Engineer: The target is a DUF4783 domain-containing protein from Bacteroidales: MKCTLKPENMKSKIMAVTWMFLLLATVAYSQDVVQETSNAFRTGDTAKLVQVMSDKVQIILNGQQQQLAKDAAGKKLSDFFSRNKPASFSVIHQSQKGTSGYMIGQLKTQSGDFRVHCLIASNANKNKITQIRIEKL

The starting nanobody, numbered sequentially along its chain, is: QVQLQESGGGLVQAGGSLRLSCAASGITSGILILAWYRQTPGKQRERIAIILWDGSTDYVDSVKGRFTISRDDAKNTMYLQMNSLIPEDTAVYYCNLLRDTKEGVTEFWGRGTQVTVSS

Structure prediction before any mutation:
């Protein structure tokens, strides 16, 4: 059974659907790492954080700096989340210029609030978190 | 209004040194991150050195051991000491500043300075 819509109506609907797909593609491409990192902090999901980390990542907790393999960093953050259960996370600033970027957020927990700073860098065409700094407010 | 001005770029032979400066004006507090980026024609801009408010630093592997970022808070000036330069270091170098205050987080860029390393 053929549609009885006029050709102009069909062209308009095809253009609208195509335009919507283009919008979705550009949004997904430009925000994957920031969005995944934000969601992970919001829920304390260290497995998702490990997925977006570089193989080695610098972790700074309350001024104490360690260079860690990403799985070890995940364990350190899991311990942090067990003591500081997330209530909410909001992104205060995000930017990306070429191969590098920043993400600054505020993590509210039941034990207090924290400022979170993440550095983003491209390595082998992958955007990854290379540093996570967490400072109590 | 915050303004960043780079200086110290120029032409230098391979093996030579340059010191870049980034003077910041209009800032009284809240500097979170200072960074140097560089960009070659046809390529994306890359962060190569960073110094944070607590003085900690980091570098990309291609400049580690050759470049040193530093800051002078009294002069509101950041520096990049560039030693053992190679032709691959030829780029426009940009200073970048992230400010974190109670009014929010803002990001500022300098206009860039050309560094050319001749073989």
């Amino acid at each position: 059974m053929k549609c009885t819509l006029k050709p102009e109506n069909m062209k308009s609907k095809i253009m609208a659907v195509t335009w919507m797909f283009l919008l979705l593609a550009t949004v997904a491409y430009s925000q994957d790492v920031v969005q995944e990192t934000s969601n992970a902090f919001r829920t304390g999901d260290t497995a998702k954080l490990v997925q977006v980390m570089s193989d080695k990542v610098q972790i700074i907790l309350n001024g104490q700096q360690q260079q860690l393999a990403k799985d070890a960093a995940g364990k350190k953050l899991s311990d942090f989340f067990s003591r500081n259960k997330p209530a909410s996370f909001s992104v205060i600033h995000q930017s990306q210029k070429g191969t590098s970027g920043y993400m600054i957020g505020q993590l509210k927990t039941q034990s207090g609030d924290f400022r979170v700073h993440c550095l983003i860098a491209s390595n082998a065409n992958k955007n990854k978190i290379t540093q996570i700094r967490i400072e109590k407010l | 209004q915050v303004q960043l001005q780079e200086s110290g770029g120029g032409l230098v032979q391979a093996g030579g040194s340059l010191r870049l400066s980034c003077a910041a004006s209009g800032i009284t507090s809240g500097i979170l991150i200072l960074a140097w980026y560089r960009q070659t024609p046809g390529k994306q801009r890359e962060r190569i050195a960073i110094i944070l408010w607590d003085g900690s630093t980091d570098y990309v592997d291609s400049v580690k051991g050759r470049f040193t970022i530093s800051r002078d808070d009294a002069k509101n000036t950041m520096y990049l000491q560039m030693n053992s330069l190679i032709p691959e270091d030829t780029a426009v170098y940009y200073c970048n500043l992230l400010r974190d205050t109670k009014e929010g987080v803002t990001e500022f860029w300098g206009r860039g300075t050309q560094v050319t390393v001749s073989s």

Analyst: All structures and binding effects here are predictions from modelled interfaces, not measurements.

Engineer: The binder's L98, in CDR3, rests against target H93, Y102 and I104. Is predicted binding preserved, improved or reduced following L98A?

Analyst: Greatly reduced. Alanine only grazes H93 and Y102, the pose shifts, and binder Y37 loses its hydrogen bond to target Y102. A methyl group is probably too small to fill this space.

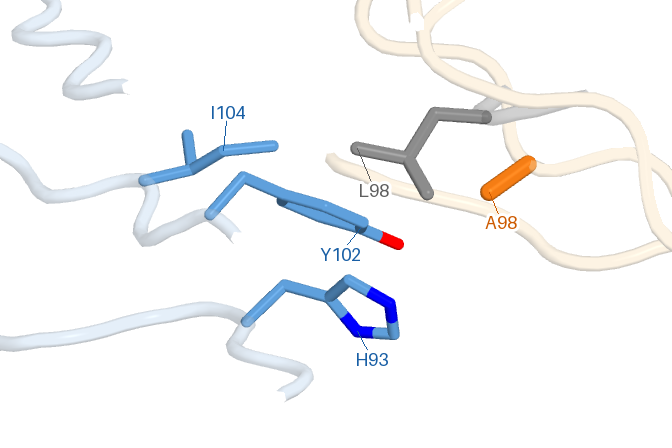
L98A with target H93, Y102 and I104, showing the old side chain in gray, the new in orange and target residues in blue. The close-ups each come from a single predicted structure, whose polar contacts are dashed; only those that persist from model to model count as bonds in the text.

Engineer: Binder I33, in CDR1, touches target Y102. Claim: I33P makes a better binder. Agree or disagree?

Analyst: Disagree; it is predicted to bind far worse. Proline still meets Y102, but the pose moves and binder L32 loses target H117. Proline's constrained backbone may distort the loop.

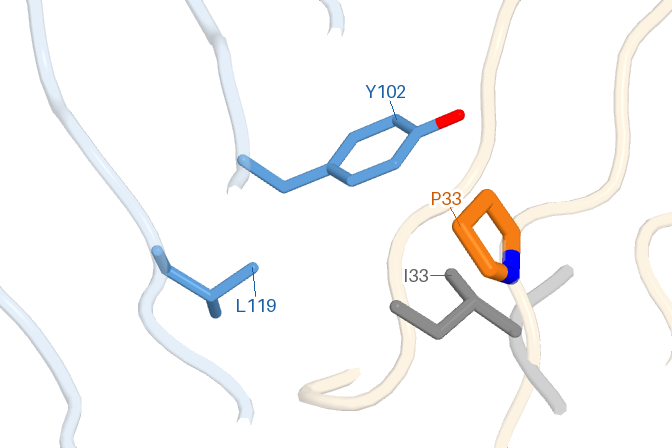
I33P with target Y102 and L119.

Engineer: In CDR3, binder D100 forms a salt bridge with target R115. Would D100I be a gain or a loss?

Analyst: A large predicted loss. No reliable pose emerges, so the new contacts are unknown. Removing the arginine's charge partner is a plausible cause.

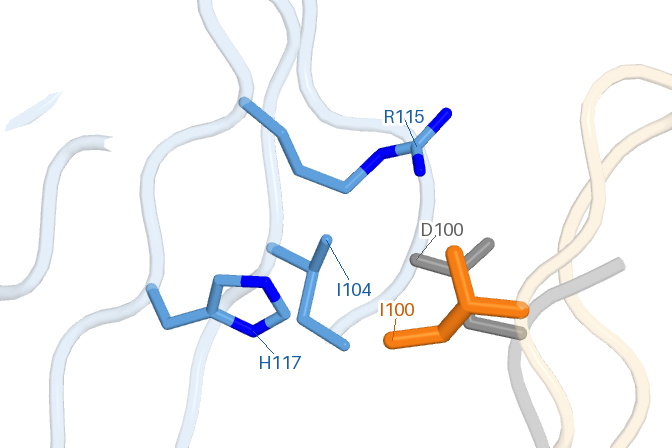
D100I with target I104, R115 and H117.

Engineer: Back to binder I33, against target Y102. Does I33L preserve, improve or reduce binding?

Analyst: It improves predicted binding and becomes the reference, the design that later swaps build on and are judged against. Leucine touches the same tyrosine, so the contacts alone don't explain the gain. Branching farther from the backbone may give a more comfortable fit.

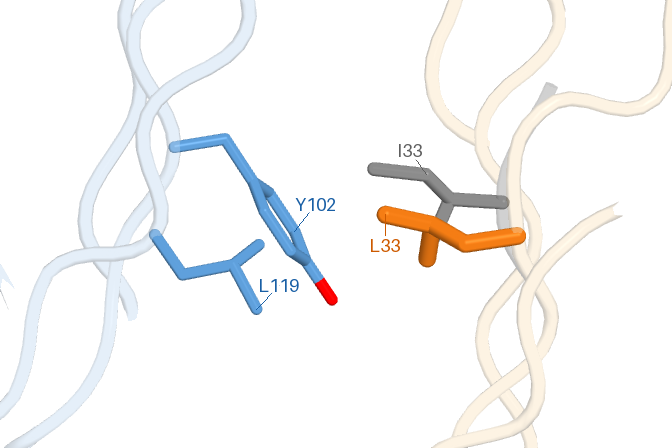
I33L with target Y102 and L119.

Engineer: Binder L98 sits against target H93, Y102 and I104. Claim: L98F beats the reference. Agree or disagree?

Analyst: Disagree; computed binding is far worse. There is no trustworthy pose to inspect, but the rigid ring may be too bulky for the space leucine occupies.

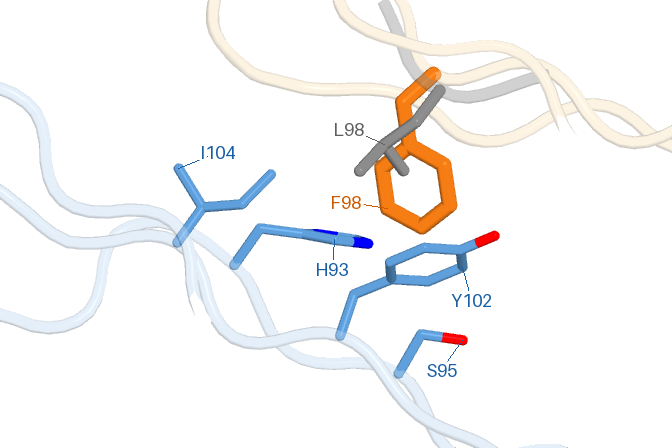
L98F with target H93, S95, Y102 and I104.

Engineer: Binder W53, in CDR2, only brushes target R133 and E135. Is W53E a gain or a loss?

Analyst: Neither, by prediction, so the reference keeps tryptophan. Glutamate finds no lasting partner, which suggests that this position contributes little in this pose.

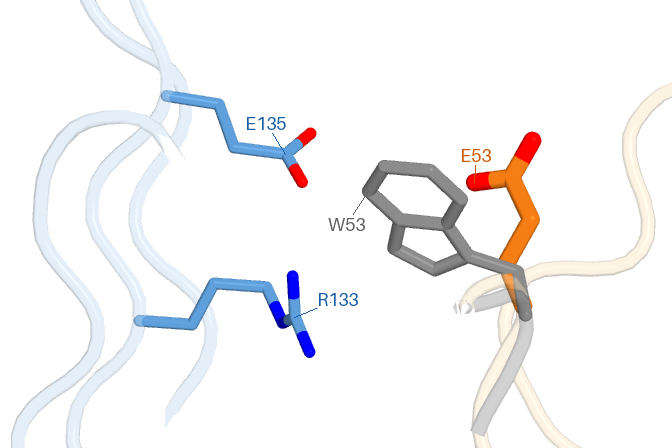
W53E with target R133 and E135.

Engineer: This round pairs D54Y and S56Y in CDR2. Binder D54 makes a salt bridge with target R133, while S56 now just grazes target Q65 and R133. Is binding preserved, improved or reduced?

Analyst: Improved, in the prediction, and both swaps join the reference. Y54 lies against target I60 and Q131, hydrogen-bonding to the latter. Y56 hydrogen-bonds to target S100 and leans on L119. The pose shifts, giving binder R47 backbone hydrogen bonds with target K97 and T99. Tyrosine's reach and polar tip may outweigh the lost salt bridge, but neither swap can take the credit alone.

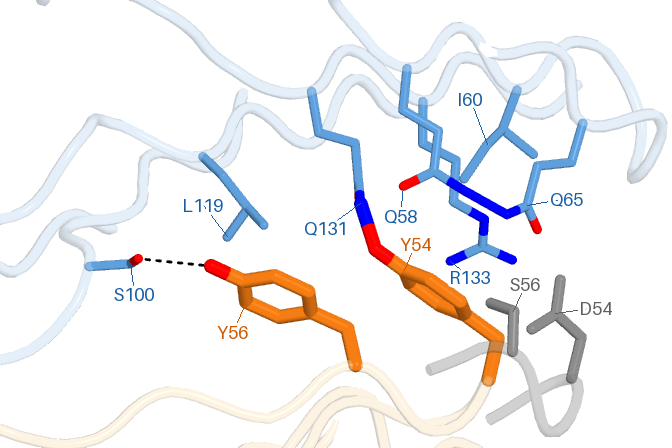
D54Y and S56Y with target I60, S100, L119, Q131 and R133.

Engineer: Binder L52, also in CDR2, contacts target L119. Claim: L52F binds better than the reference. Agree or disagree?

Analyst: Agree; modelled binding is better, and F52 is carried forward. The ring keeps L119 and also reaches target Y102, probably covering more of the nonpolar surface across those strands.

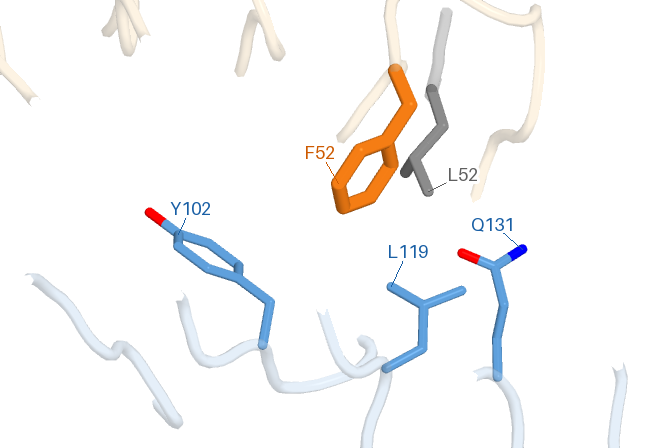
L52F with target Y102, L119 and Q131.

Engineer: In this reference, binder L98 touches target H93 and Y102. Would L98F be a gain or a loss here?

Analyst: A large predicted loss again. Phenylalanine keeps only H93, the binder shifts, and its R47 loses the backbone pairing with target K97. With alanine also faring poorly, this site seems to need leucine's size and shape.

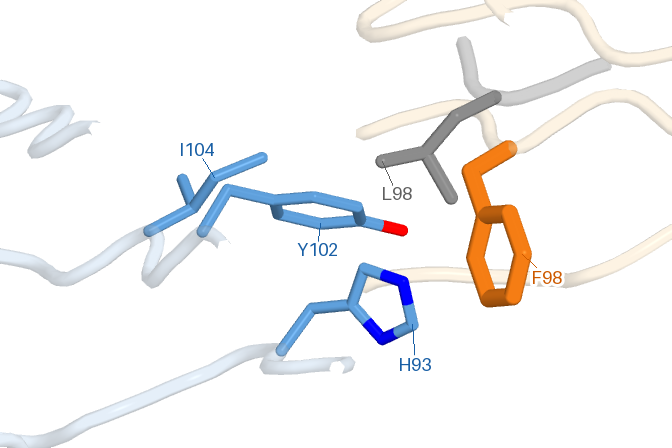
L98F with target H93, Y102 and I104.

Engineer: In CDR2, binder Y56 hydrogen-bonds to target S100 and touches L119. Binder D58 sits against target T99 and S100, bonding to that serine's side chain and backbone. Is binding preserved, improved or reduced following Y56R with D58G?

Analyst: Predicted binding is sharply reduced. Arginine still reaches L119, but glycine has no stable contact, and both positions lose their bonds to S100. Weaker anchoring of that target loop is the likely cause, though the two swaps can't be separated.

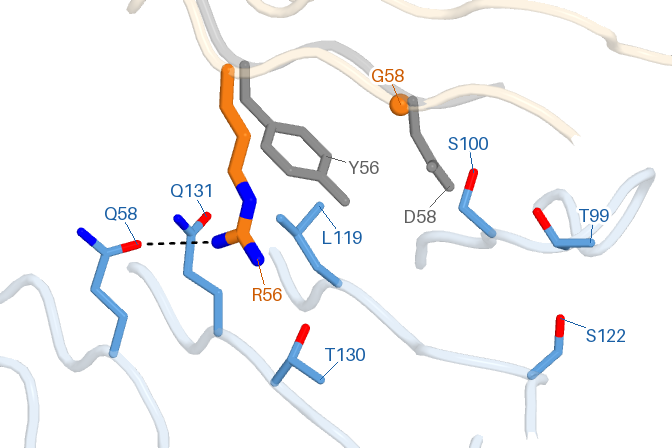
Y56R and D58G with target T99, S100 and L119.

Engineer: Binder Y56 spans target S100 and L119, and binder E107, in CDR3, rests on target H93. Claim: Y56S with E107G improves on the reference. Agree or disagree?

Analyst: Disagree; the pair is expected to bind far worse. Serine loses the S100 bond and scarcely reaches L119, while glycine gives up H93. Shortening both side chains probably weakens two separate patches, and either could dominate.

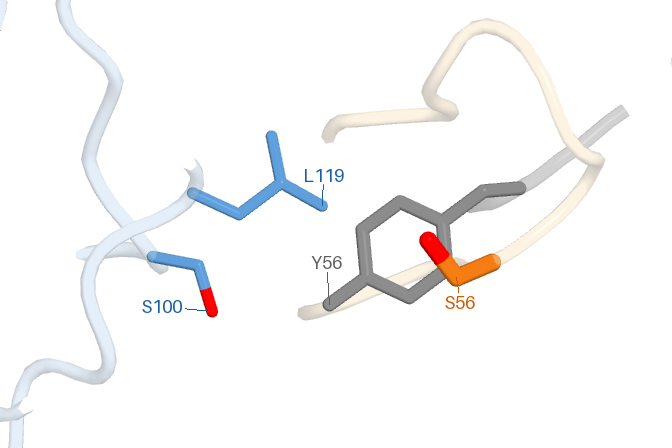
Y56S with target S100 and L119.

Engineer: Binder Y54 hydrogen-bonds to target Q131 and lies against R133. Would Y54N be a gain or a loss?

Analyst: A predicted loss. Asparagine keeps the Q131 bond but not the R133 contact, and binder R47 loses its backbone pairing with target K97 and T99. That more distant change may matter more than the missing ring.

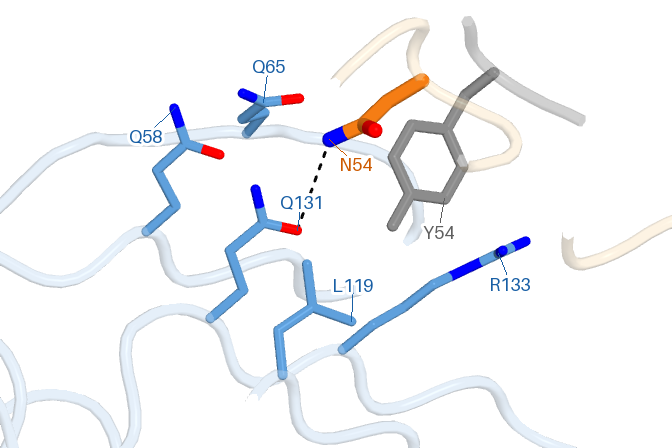
Y54N with target Q58, Q65, L119, Q131 and R133.

Engineer: In CDR3, binder V105 nestles against target I92, H93 and I104. Does V105Q preserve, improve or reduce binding?

Analyst: It greatly reduces computed binding. Glutamine touches I92 and hydrogen-bonds to its backbone, but leaves H93 and I104. The new bond apparently can't replace a compact, nonpolar fit on this largely hydrophobic patch.

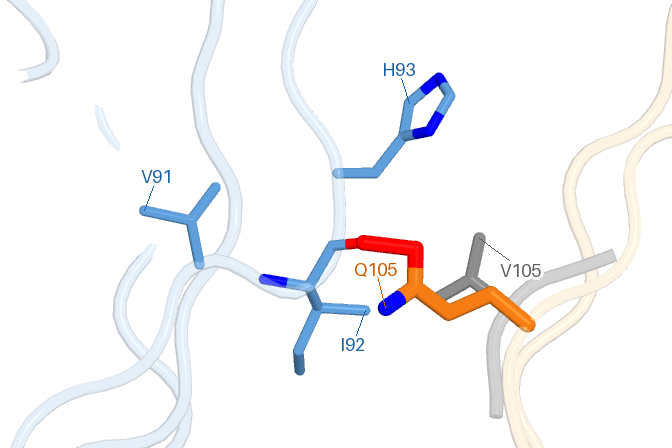
V105Q with target V91, I92 and H93, the old binder laid onto the new pose.

Engineer: Back to binder Y54, which contacts target Q131 and R133. Claim: Y54T is better than the reference. Agree or disagree?

Analyst: Disagree; it is predicted to be about equal, and Y54 stays. Threonine only skims target Q58, I60, Q65 and Q131, while binder W53 picks up target H117 and L119, perhaps compensating. So the ring seems dispensable, and the contacts at 54 don't explain why threonine fares better than asparagine.

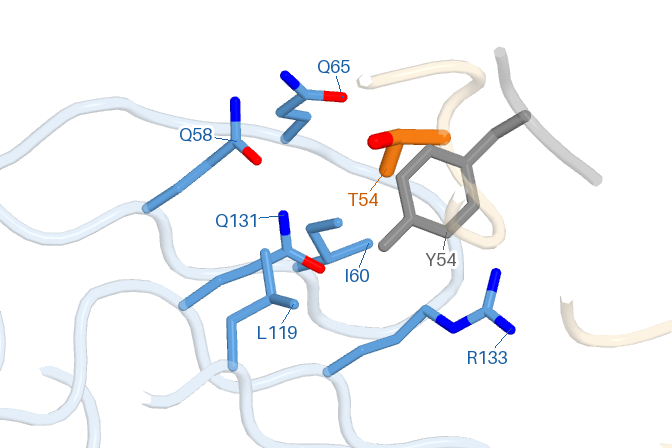
Y54T with target Q58, I60, Q65, Q131 and R133.

Engineer: Binder L32, in CDR1, meets target I104 and H117, and binder G104, in CDR3, lightly touches target R115. Would L32I with G104M be a gain or a loss?

Analyst: Neither one, as modelled, so the reference stands. Isoleucine keeps H117 but loses I104, and methionine hardly engages R115. The backbone hydrogen bond to that arginine passes from binder T101 to K102. Small gains and losses may cancel.

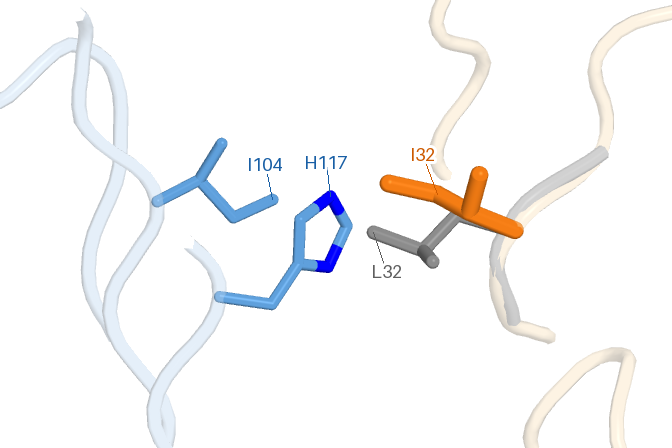
L32I with target I104 and H117.

Engineer: Which design is best overall?

Analyst: The one carrying I33L, L52F, D54Y and S56Y. It has a confidently modelled interface and is predicted to bind far better than the start: QVQLQESGGGLVQAGGSLRLSCAASGITSGILLLAWYRQTPGKQRERIAIIFWYGYTDYVDSVKGRFTISRDDAKNTMYLQMNSLIPEDTAVYYCNLLRDTKEGVTEFWGRGTQVTVSS

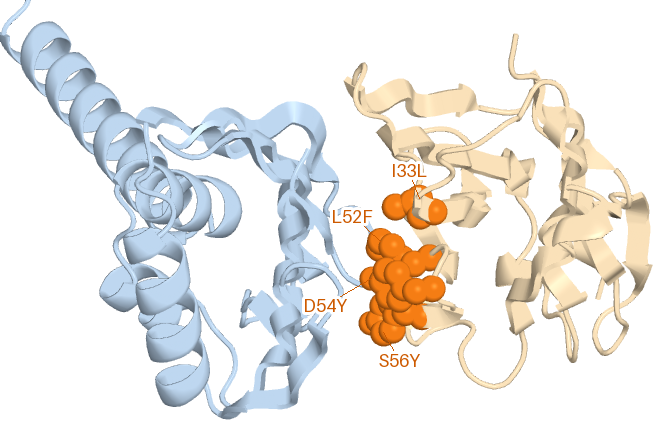
The final complex, with the target in pale blue, the binder in pale orange and the side chains changed from the start as orange spheres.

Engineer: What does this target want from a binder?

Analyst: The predictions favor well-fitted nonpolar side chains across the target's strands: leucines at binder 33 and 98 against target Y102, phenylalanine at 52 spanning target Y102 and L119, and valine at 105 on target I92, H93 and I104.

Around that core, they favor polar anchors. Binder D100 supplies an acid for target R115, while binder R47, Y56 and D58 hydrogen-bond to the target loop from K97 to S100. The evidence for 56 and 58 comes from paired swaps, and for 47 from contacts alone. Binder 54 accepts tyrosine or threonine, and 53 tolerates glutamate, at least in the earlier pose.

The predictions argue against alanine or phenylalanine at 98, proline at 33, asparagine at 54, glutamine at 105 and trading the acid at 100 for isoleucine. They also disfavor giving up Y56 while cutting D58 or E107 back to glycine.